A phenylalanine set in a loop, beside a second phenylalanine and between two acidic residues, is the most distinctive feature of this site on a DUF4352 domain-containing protein from a Chloroflexota bacterium. Another loop offers an isoleucine, and the nearby strands present polar side chains.

The target sequence: MATSQAPAATAAPSLAPEPSQGTALLPDPSADHTIGERIVLSDFFEEQQAAITVVEAIQLRQSDPASGPQFAFLVEIEGLTASIHYNVQQFSMFDDESFEYQPEFGVQQPELEFGDLPKGRKVRGWLTFVGPDSSEYLELQWAPITTDPVFVRVLLP

The starting minibinder, of 87 residues: GRITEDVEVIDKERGDSVRAFIIVDDDGNPDIRLTSNGEKLRKLFKRLLKRLAKRAKKYKGKRRELLKKAIRKLVKAIQAILDARNR

Computed backbone of the complex, before any changes:
Amino acid sequence: MATSQAPAATAAPSLAPEPSQGTALLPDPSADHTIGERIVLSDFFEEQQAAITVVEAIQLRQSDPASGPQFAFLVEIEGLTASIHYNVQQFSMFDDESFEYQPEFGVQQPELEFGDLPKGRKVRGWLTFVGPDSSEYLELQWAPITTDPVFVRVLLP
Amino acid sequence: GRITEDVEVIDKERGDSVRAFIIVDDDGNPDIRLTSNGEKLRKLFKRLLKRLAKRAKKYKGKRRELLKKAIRKLVKAIQAILDARNR
Repeated sequence: MATSQAPAATAAPSLAPEPSQGTALLPDPSADHTIGERIVLSDFFEEQQAAITVVEAIQLRQSDPASGPQFAFLVEIEGLTASIHYNVQQFSMFDDESFEYQPEFGVQQPELEFGDLPKGRKVRGWLTFVGPDSSEYLELQWAPITTDPVFVRVLLP
Repeated sequence: GRITEDVEVIDKERGDSVRAFIIVDDDGNPDIRLTSNGEKLRKLFKRLLKRLAKRAKKYKGKRRELLKKAIRKLVKAIQAILDARNR
């Protein structure tokens, strides 16, 4: 029972494991809006309400082949008025055939959920969708009640 | 002067509807009545707000700002309704 090693003796890093949660989706430089772009939304009075950035988009590794493919978007929202309301229910995803997908519970944390964001504050959260088996691109839509919707396009690799 | 706006949006296919009645008196005090009927109201509320914003643009100066302030109070009421519903 006296064979305990110092903790470092077996701590060699594994060279085989894949740390990825899935496959990164790609920016579309020809789109009006894509990954990494800070987009300012104005309300119906042309006053700035919020900014949104899609920070990252991935296709999640599918562990159950009977499940449809899952796509996740990390968004950052910044408040530009005294308070901006956000809710996951304001988001949709569209494929290249314009089929609409609703947000679903996902494994990426933290999830966006909902809240009120004071002026100058930011929030980040994941949005997850079950989406199409194939598509050339996807578009994330954010449609707050007070603004026109914005669309952020990403390409599948 | 007194501002009166009465806007109704109806989804004829489902029968859902939303209506806002806004009075702003000469002192700038708003009286806002919001009514709704039906289950899928998000698009109707957005259309209602867009129509009210368009009507506010017909006013100038202080009257426009007073109506915009009233509409923003209405937005908070609408957001509370939508957050409380599962639709």

However plausible, the structures and binding effects described here are computed, not measured.

Two binder helices face the site. Helix 1 lies against target F44, F45 and I145, while helix 2 runs from target F45 and E47 to H85 and N87. Each design mutates the template, meaning the best binder so far.

The first design combines R42K in helix 1 with I71T in helix 2. R42 only grazes target Q89, Q90 and I145, while I71 rests on target F45. This variant is predicted to bind no differently from the template, which is retained. K42 hydrogen-bonds to the backbone of target A143, and T71 still meets target F45, suggesting that a smaller branched side chain suffices there.

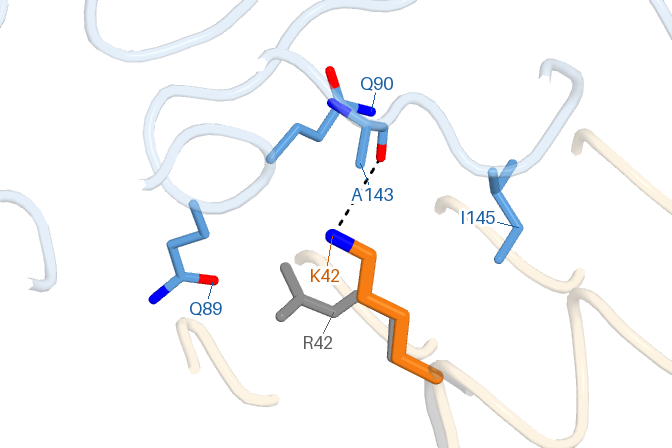
R42K near target Q89, Q90, A143 and I145, with the old side chain gray, the new one orange and target residues blue. Only one of the repeated predictions is pictured each time, with dashes for its possible hydrogen bonds; the text goes by what most predictions agree on, which may be fewer bonds.

A53M and I71A alter a helix 1 alanine lying against target F44 and F45, and the isoleucine on that same F45. The computed reading is a probable loss of affinity. Both new residues touch target F45, but binder positions 49 and 53 lose target F44. Methionine may be too long for this close approach, or alanine too small at 71.

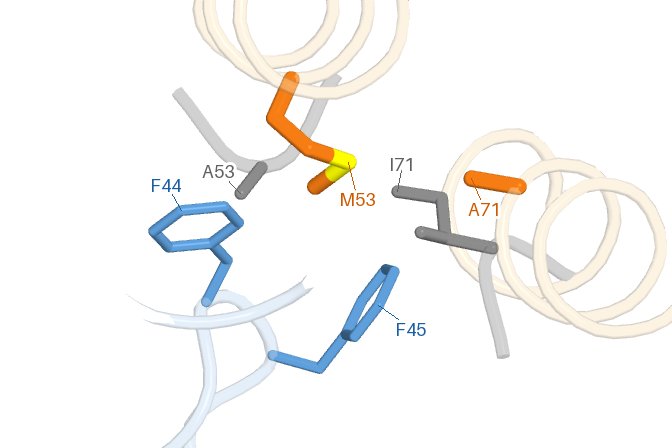
A53M and I71A beside target F44 and F45.

R42F and L49Y replace the peripheral arginine and a helix 1 leucine that bridges target F44 and I145. With these mutations, the complex is expected to form about as readily. F42 meets target Q90 and I145, and Y49 trades target F44 for T146. Binder K46 and I71 lose their phenylalanine contacts, so gains and losses may cancel.

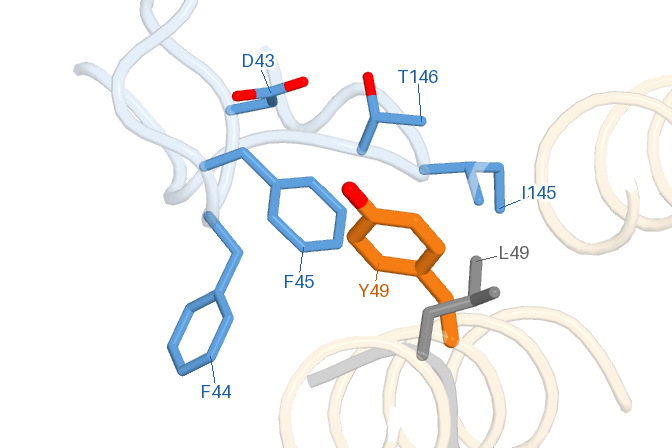
L49Y among target F44, F45, I145 and T146.

A53V enlarges the alanine facing the target's paired rings, and Q79Y replaces a helix 2 glutamine lying on target H85 and I145. The variant is modelled as roughly the template's equal. Both new side chains keep their predecessors' partners, so the extra bulk seems to be accommodated without profit.

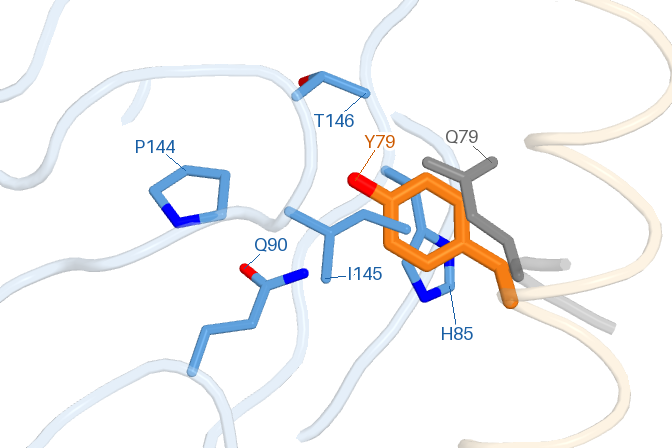
Q79Y with target H85, Q90 and I145.

K68R and I78V both fall in helix 2, where K68 leans on target F45 and forms a salt bridge with E47, and I78 merely brushes target I145. The prediction suggests no real difference. R68 keeps the salt bridge but leaves the ring, and V78 remains marginal. A new contact between the binder's own F45 and target I145 may compensate.

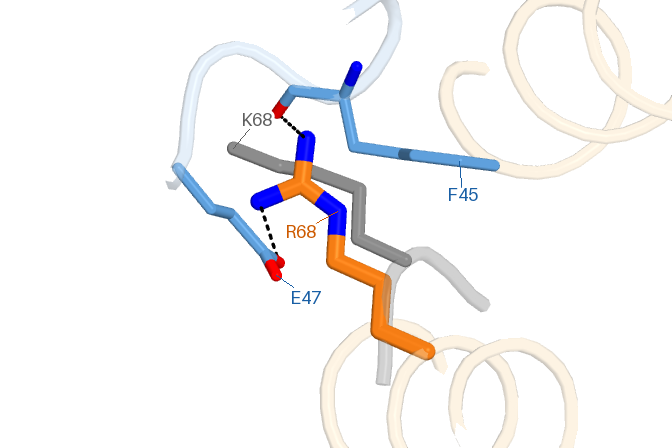
K68R beside target F45 and E47.

F45H changes that binder phenylalanine, which in the template's helix 1 scarcely reaches target I145, while K68S shortens the lysine spanning target F45 and E47. The modelled complex forms about as readily. H45 settles against target I145 and S68 hydrogen-bonds to target E47, which suggests that the salt bridge at 68 is dispensable.

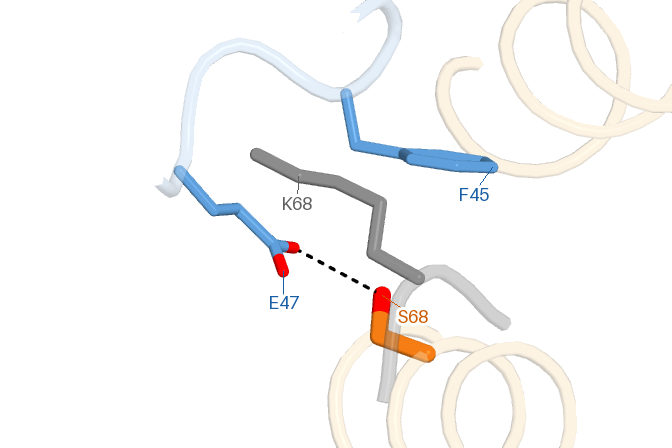
K68S beside target F45 and E47.

R72Y replaces a helix 2 arginine paired with target D43 and E47, and N86G trims a terminal loop residue that skims target Q89. This variant is predicted to be a stronger binder and becomes the template. Y72 hydrogen-bonds to target D43 and lies against target F45, while the G86 backbone bonds to target Q89. Tyrosine plausibly suits a patch both acidic and aromatic, though the flexible glycine may share the credit.

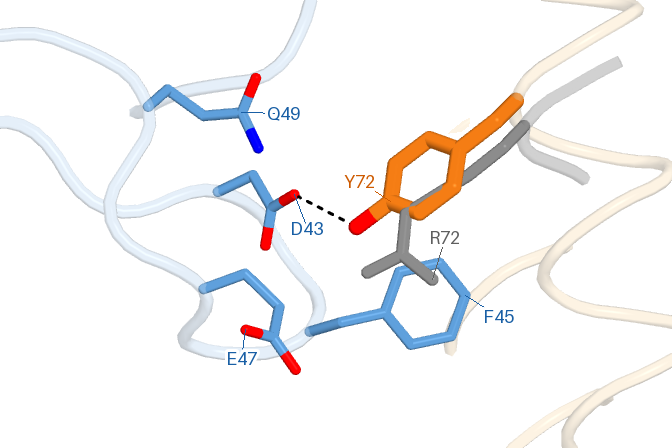
R72Y among target D43, F45 and E47.

R42L and D83P come next. R42 is in faint contact with target I145, and D83, late in helix 2, hydrogen-bonds to target H85 and N87. The likely result, as computed, is lower affinity. L42 lies on target I145 and the P83 backbone bonds to target Q89, but both aspartate bonds vanish. Their loss, or proline's distortion of the helix, could be responsible.

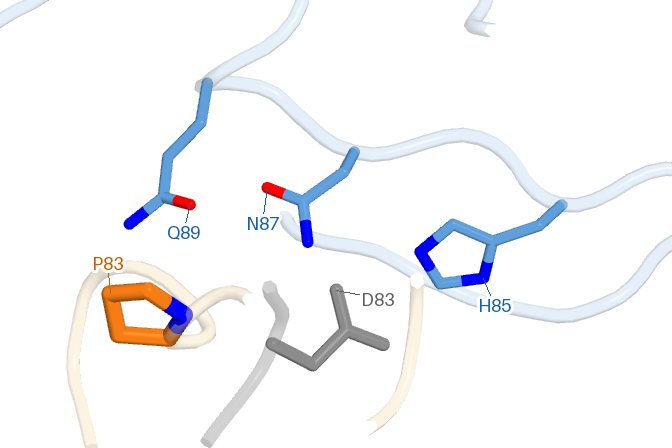
D83P near target H85, N87 and Q89.

I71V and Q79N each remove one carbon, from residues touching target F45 and target H85 and I145 respectively. Upon these mutations, the complex is predicted to form more readily, and both are carried forward. V71 keeps target F45, N79 keeps only target H85, and binder L82 now reaches target I145. Shorter side chains may let helix 2 seat more comfortably, although neither mutation is tested alone.

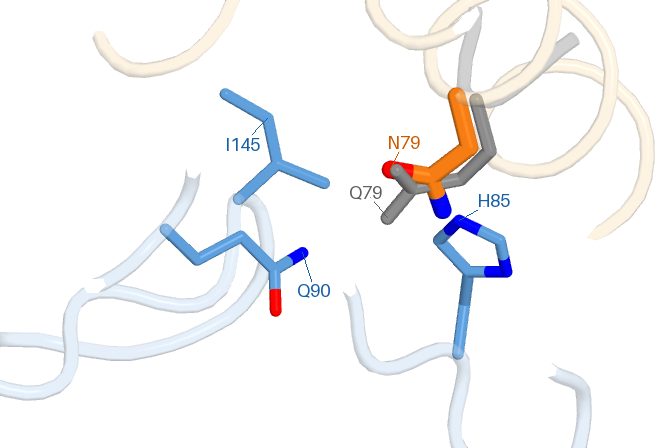
Q79N with target H85, Q90 and I145.

I78Y and R87A change two residues at the margin, I78 near target I145 and the terminal R87 near target Q89. The variant is predicted to be a far weaker binder. Y78 presses on target I145, binder L82 loses that contact, and A87 finds no lasting partner. The ring may displace the leucine, but the contacts hardly explain so large a loss.

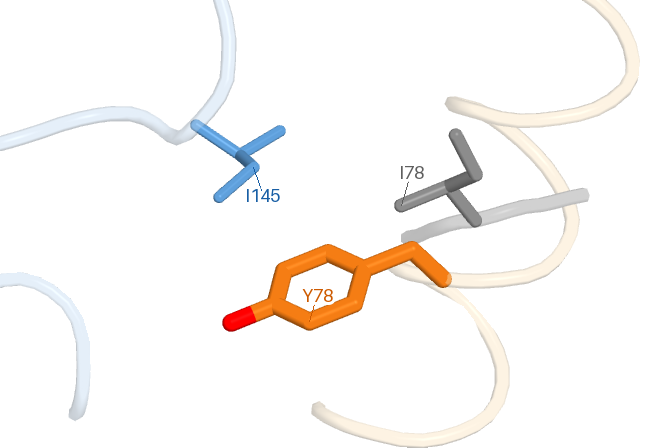
I78Y beside target I145.

K46R is paired with I78V at the same marginal position. K46, in helix 1, lies across target F44 and I145 and hydrogen-bonds to the backbone of target P144 and T147. Computed affinity is probably unchanged, and the template stands. R46 preserves these contacts and adds target A143, while V78 meets target I145 as binder L82 leaves it. Either long, basic side chain appears able to serve at 46.

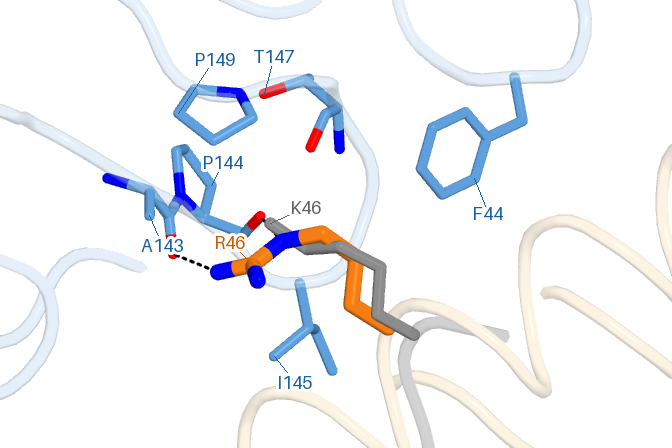
K46R among target F44, A143, P144, I145 and T147.

R42K returns alongside V75W. R42 hovers at the site's edge, whereas V75, midway along helix 2, sits on target T146. With this pair, the complex is expected to form far less readily. K42 bonds to the backbone of target Q89 and W75 stays on target T146, but binder F45 parts from target I145. Since R42K is tolerated in an earlier pairing, tryptophan's bulk is the likelier cause.

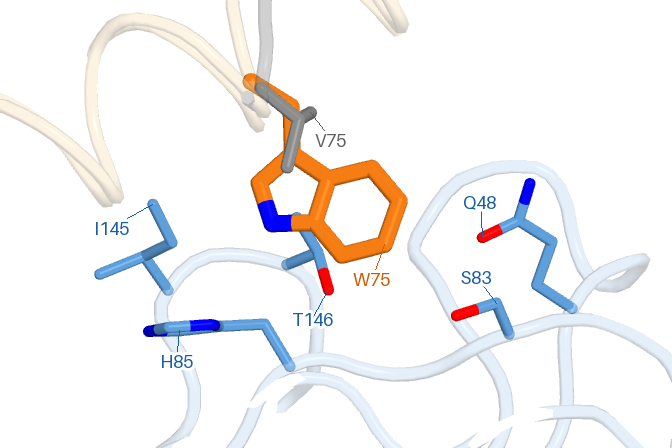
V75W among target Q48, H85, I145 and T146.

L49F and I78E replace the leucine on target F44 and I145 and the isoleucine just within reach of the latter. The variant is modelled as a weaker binder. Both new residues contact target I145, while binder F45 and L82 lose it and F49 misses target F44. A carboxylate against a hydrocarbon side chain is probably costly, and the ring may add crowding.

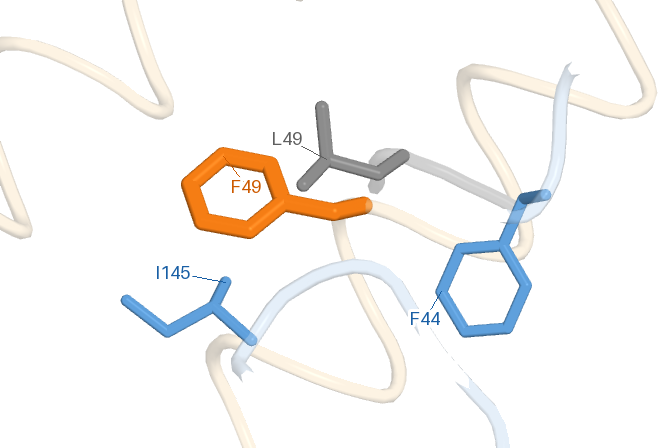
L49F with target F44 and I145.

K68L and R87Y remove two positive charges, the lysine on target F45 and E47 and the arginine grazing target Q89. The computed reading is a probable gain in affinity, and this design becomes the template. L68 lies against both of the lysine's partners without a salt bridge, and Y87 remains peripheral. Binder L52 now touches target F45, and binder R64 bonds to that residue's backbone. Better enclosure of the ring is a reasonable explanation, though the two mutations are not separated.

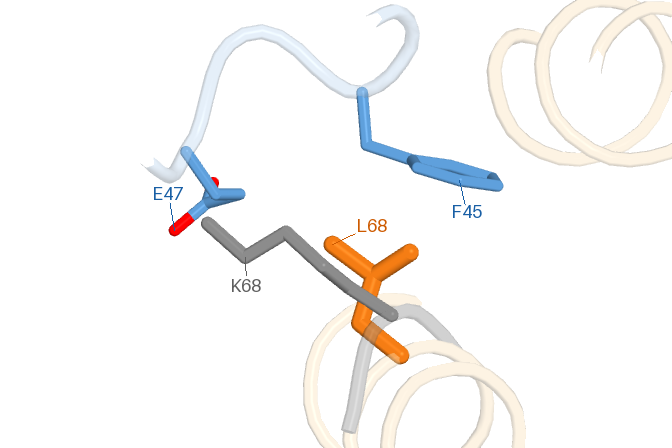
K68L beside target F45 and E47.

L49Y and D83Q alter the leucine, now touching only target I145, and the aspartate bonded to target H85 and N87. Upon these changes, the complex is predicted to form far less readily. No reliable binding arrangement emerges, so new contacts cannot be assigned. The earlier tolerance of L49Y casts suspicion on D83Q, although the template has since changed.

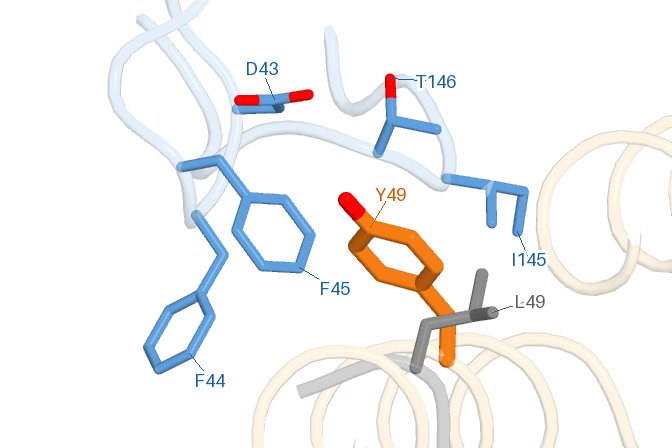
L49Y with target F44, F45, I145 and T146.

K46Y replaces the lysine holding the backbone of target P144 and T147, and L68R the leucine on target F45 and E47. This variant is expected to bind far more weakly. Y46 contacts target F44, I145 and P149 and bonds to target D148, but the backbone bonds disappear. R68 keeps only target F45, which binder L52 and R64 release. The grip on both target loops probably suffers.

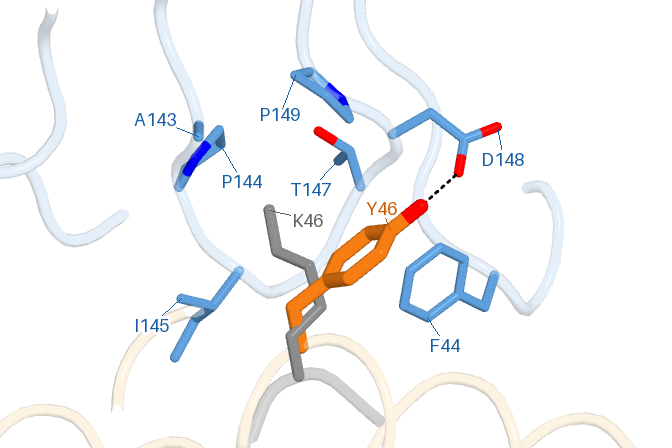
K46Y among target F44, P144, I145, T147 and D148.

L52M, in helix 1, and L68F exchange two leucines that flank target F45. The calculation points to a loss of affinity. Both replacements keep their partners, and binder Y87 gains contacts with target N87 and Q89, but binder R64 loses its bond to the target backbone. Longer or bulkier side chains may fit less neatly around the ring.

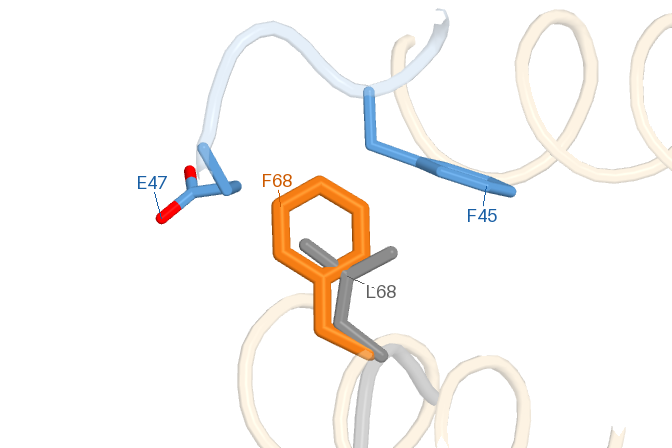
L68F beside target F45 and E47.

R42Q and L68M change the outlying arginine near target Q89, Q90 and I145 and the leucine on target F45 and E47. The modelled complex forms about as readily, and the template is kept. Q42 stays marginal, while M68 retains both partners, suggesting that a flexible aliphatic chain can stand in for leucine.

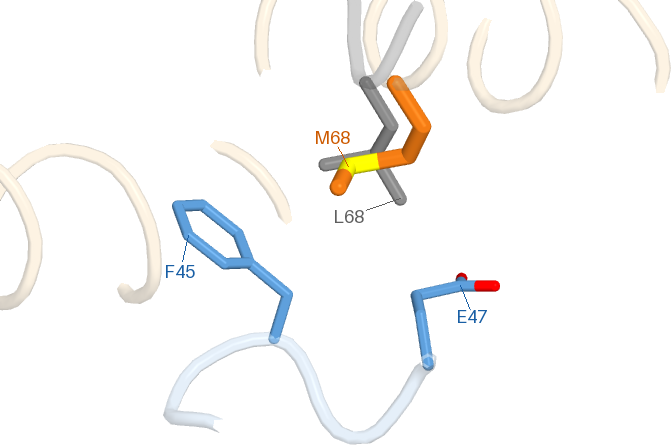
L68M beside target F45 and E47.

The best design therefore carries K68L, I71V, R72Y, Q79N, N86G and R87Y. It is predicted to bind far better than the starting binder, and its interface is modelled with confidence.

Its sequence: GRITEDVEVIDKERGDSVRAFIIVDDDGNPDIRLTSNGEKLRKLFKRLLKRLAKRAKKYKGKRRELLLKAVYKLVKAINAILDARGY

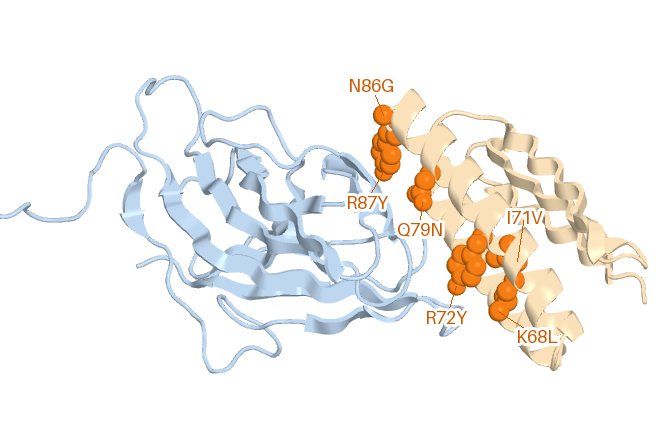
The final complex, with the target pale blue, the binder pale orange and the side chains that differ from the start as orange spheres.

The predictions favor a binder that surrounds target F45 with modest nonpolar side chains: leucine at 52, alanine at 53, leucine or methionine at 68 and valine at 71. Tyrosine at 72 adds to this enclosure while bonding to target D43, and binder R64 holds the loop's backbone. Salt bridges from 68 and 72 appear unnecessary, although binder K50 retains one with target D148.

At the target's I145 loop, the models favor lysine or arginine at binder position 46 to bond with the backbone, nonpolar support from binder F45, L49 and L82, and a compact valine at 75. The polar strands are best matched by binder N79 against target H85 and binder D83 bonded to target H85 and N87. Binder position 42 seems permissive. Because mutations come in pairs, the cautions remain inferences, but the predictions disfavor aromatic bulk at 46, 68, 75 and 78, methionine at 53 combined with alanine at 71, an acid at 78, and loss of the aspartate at 83.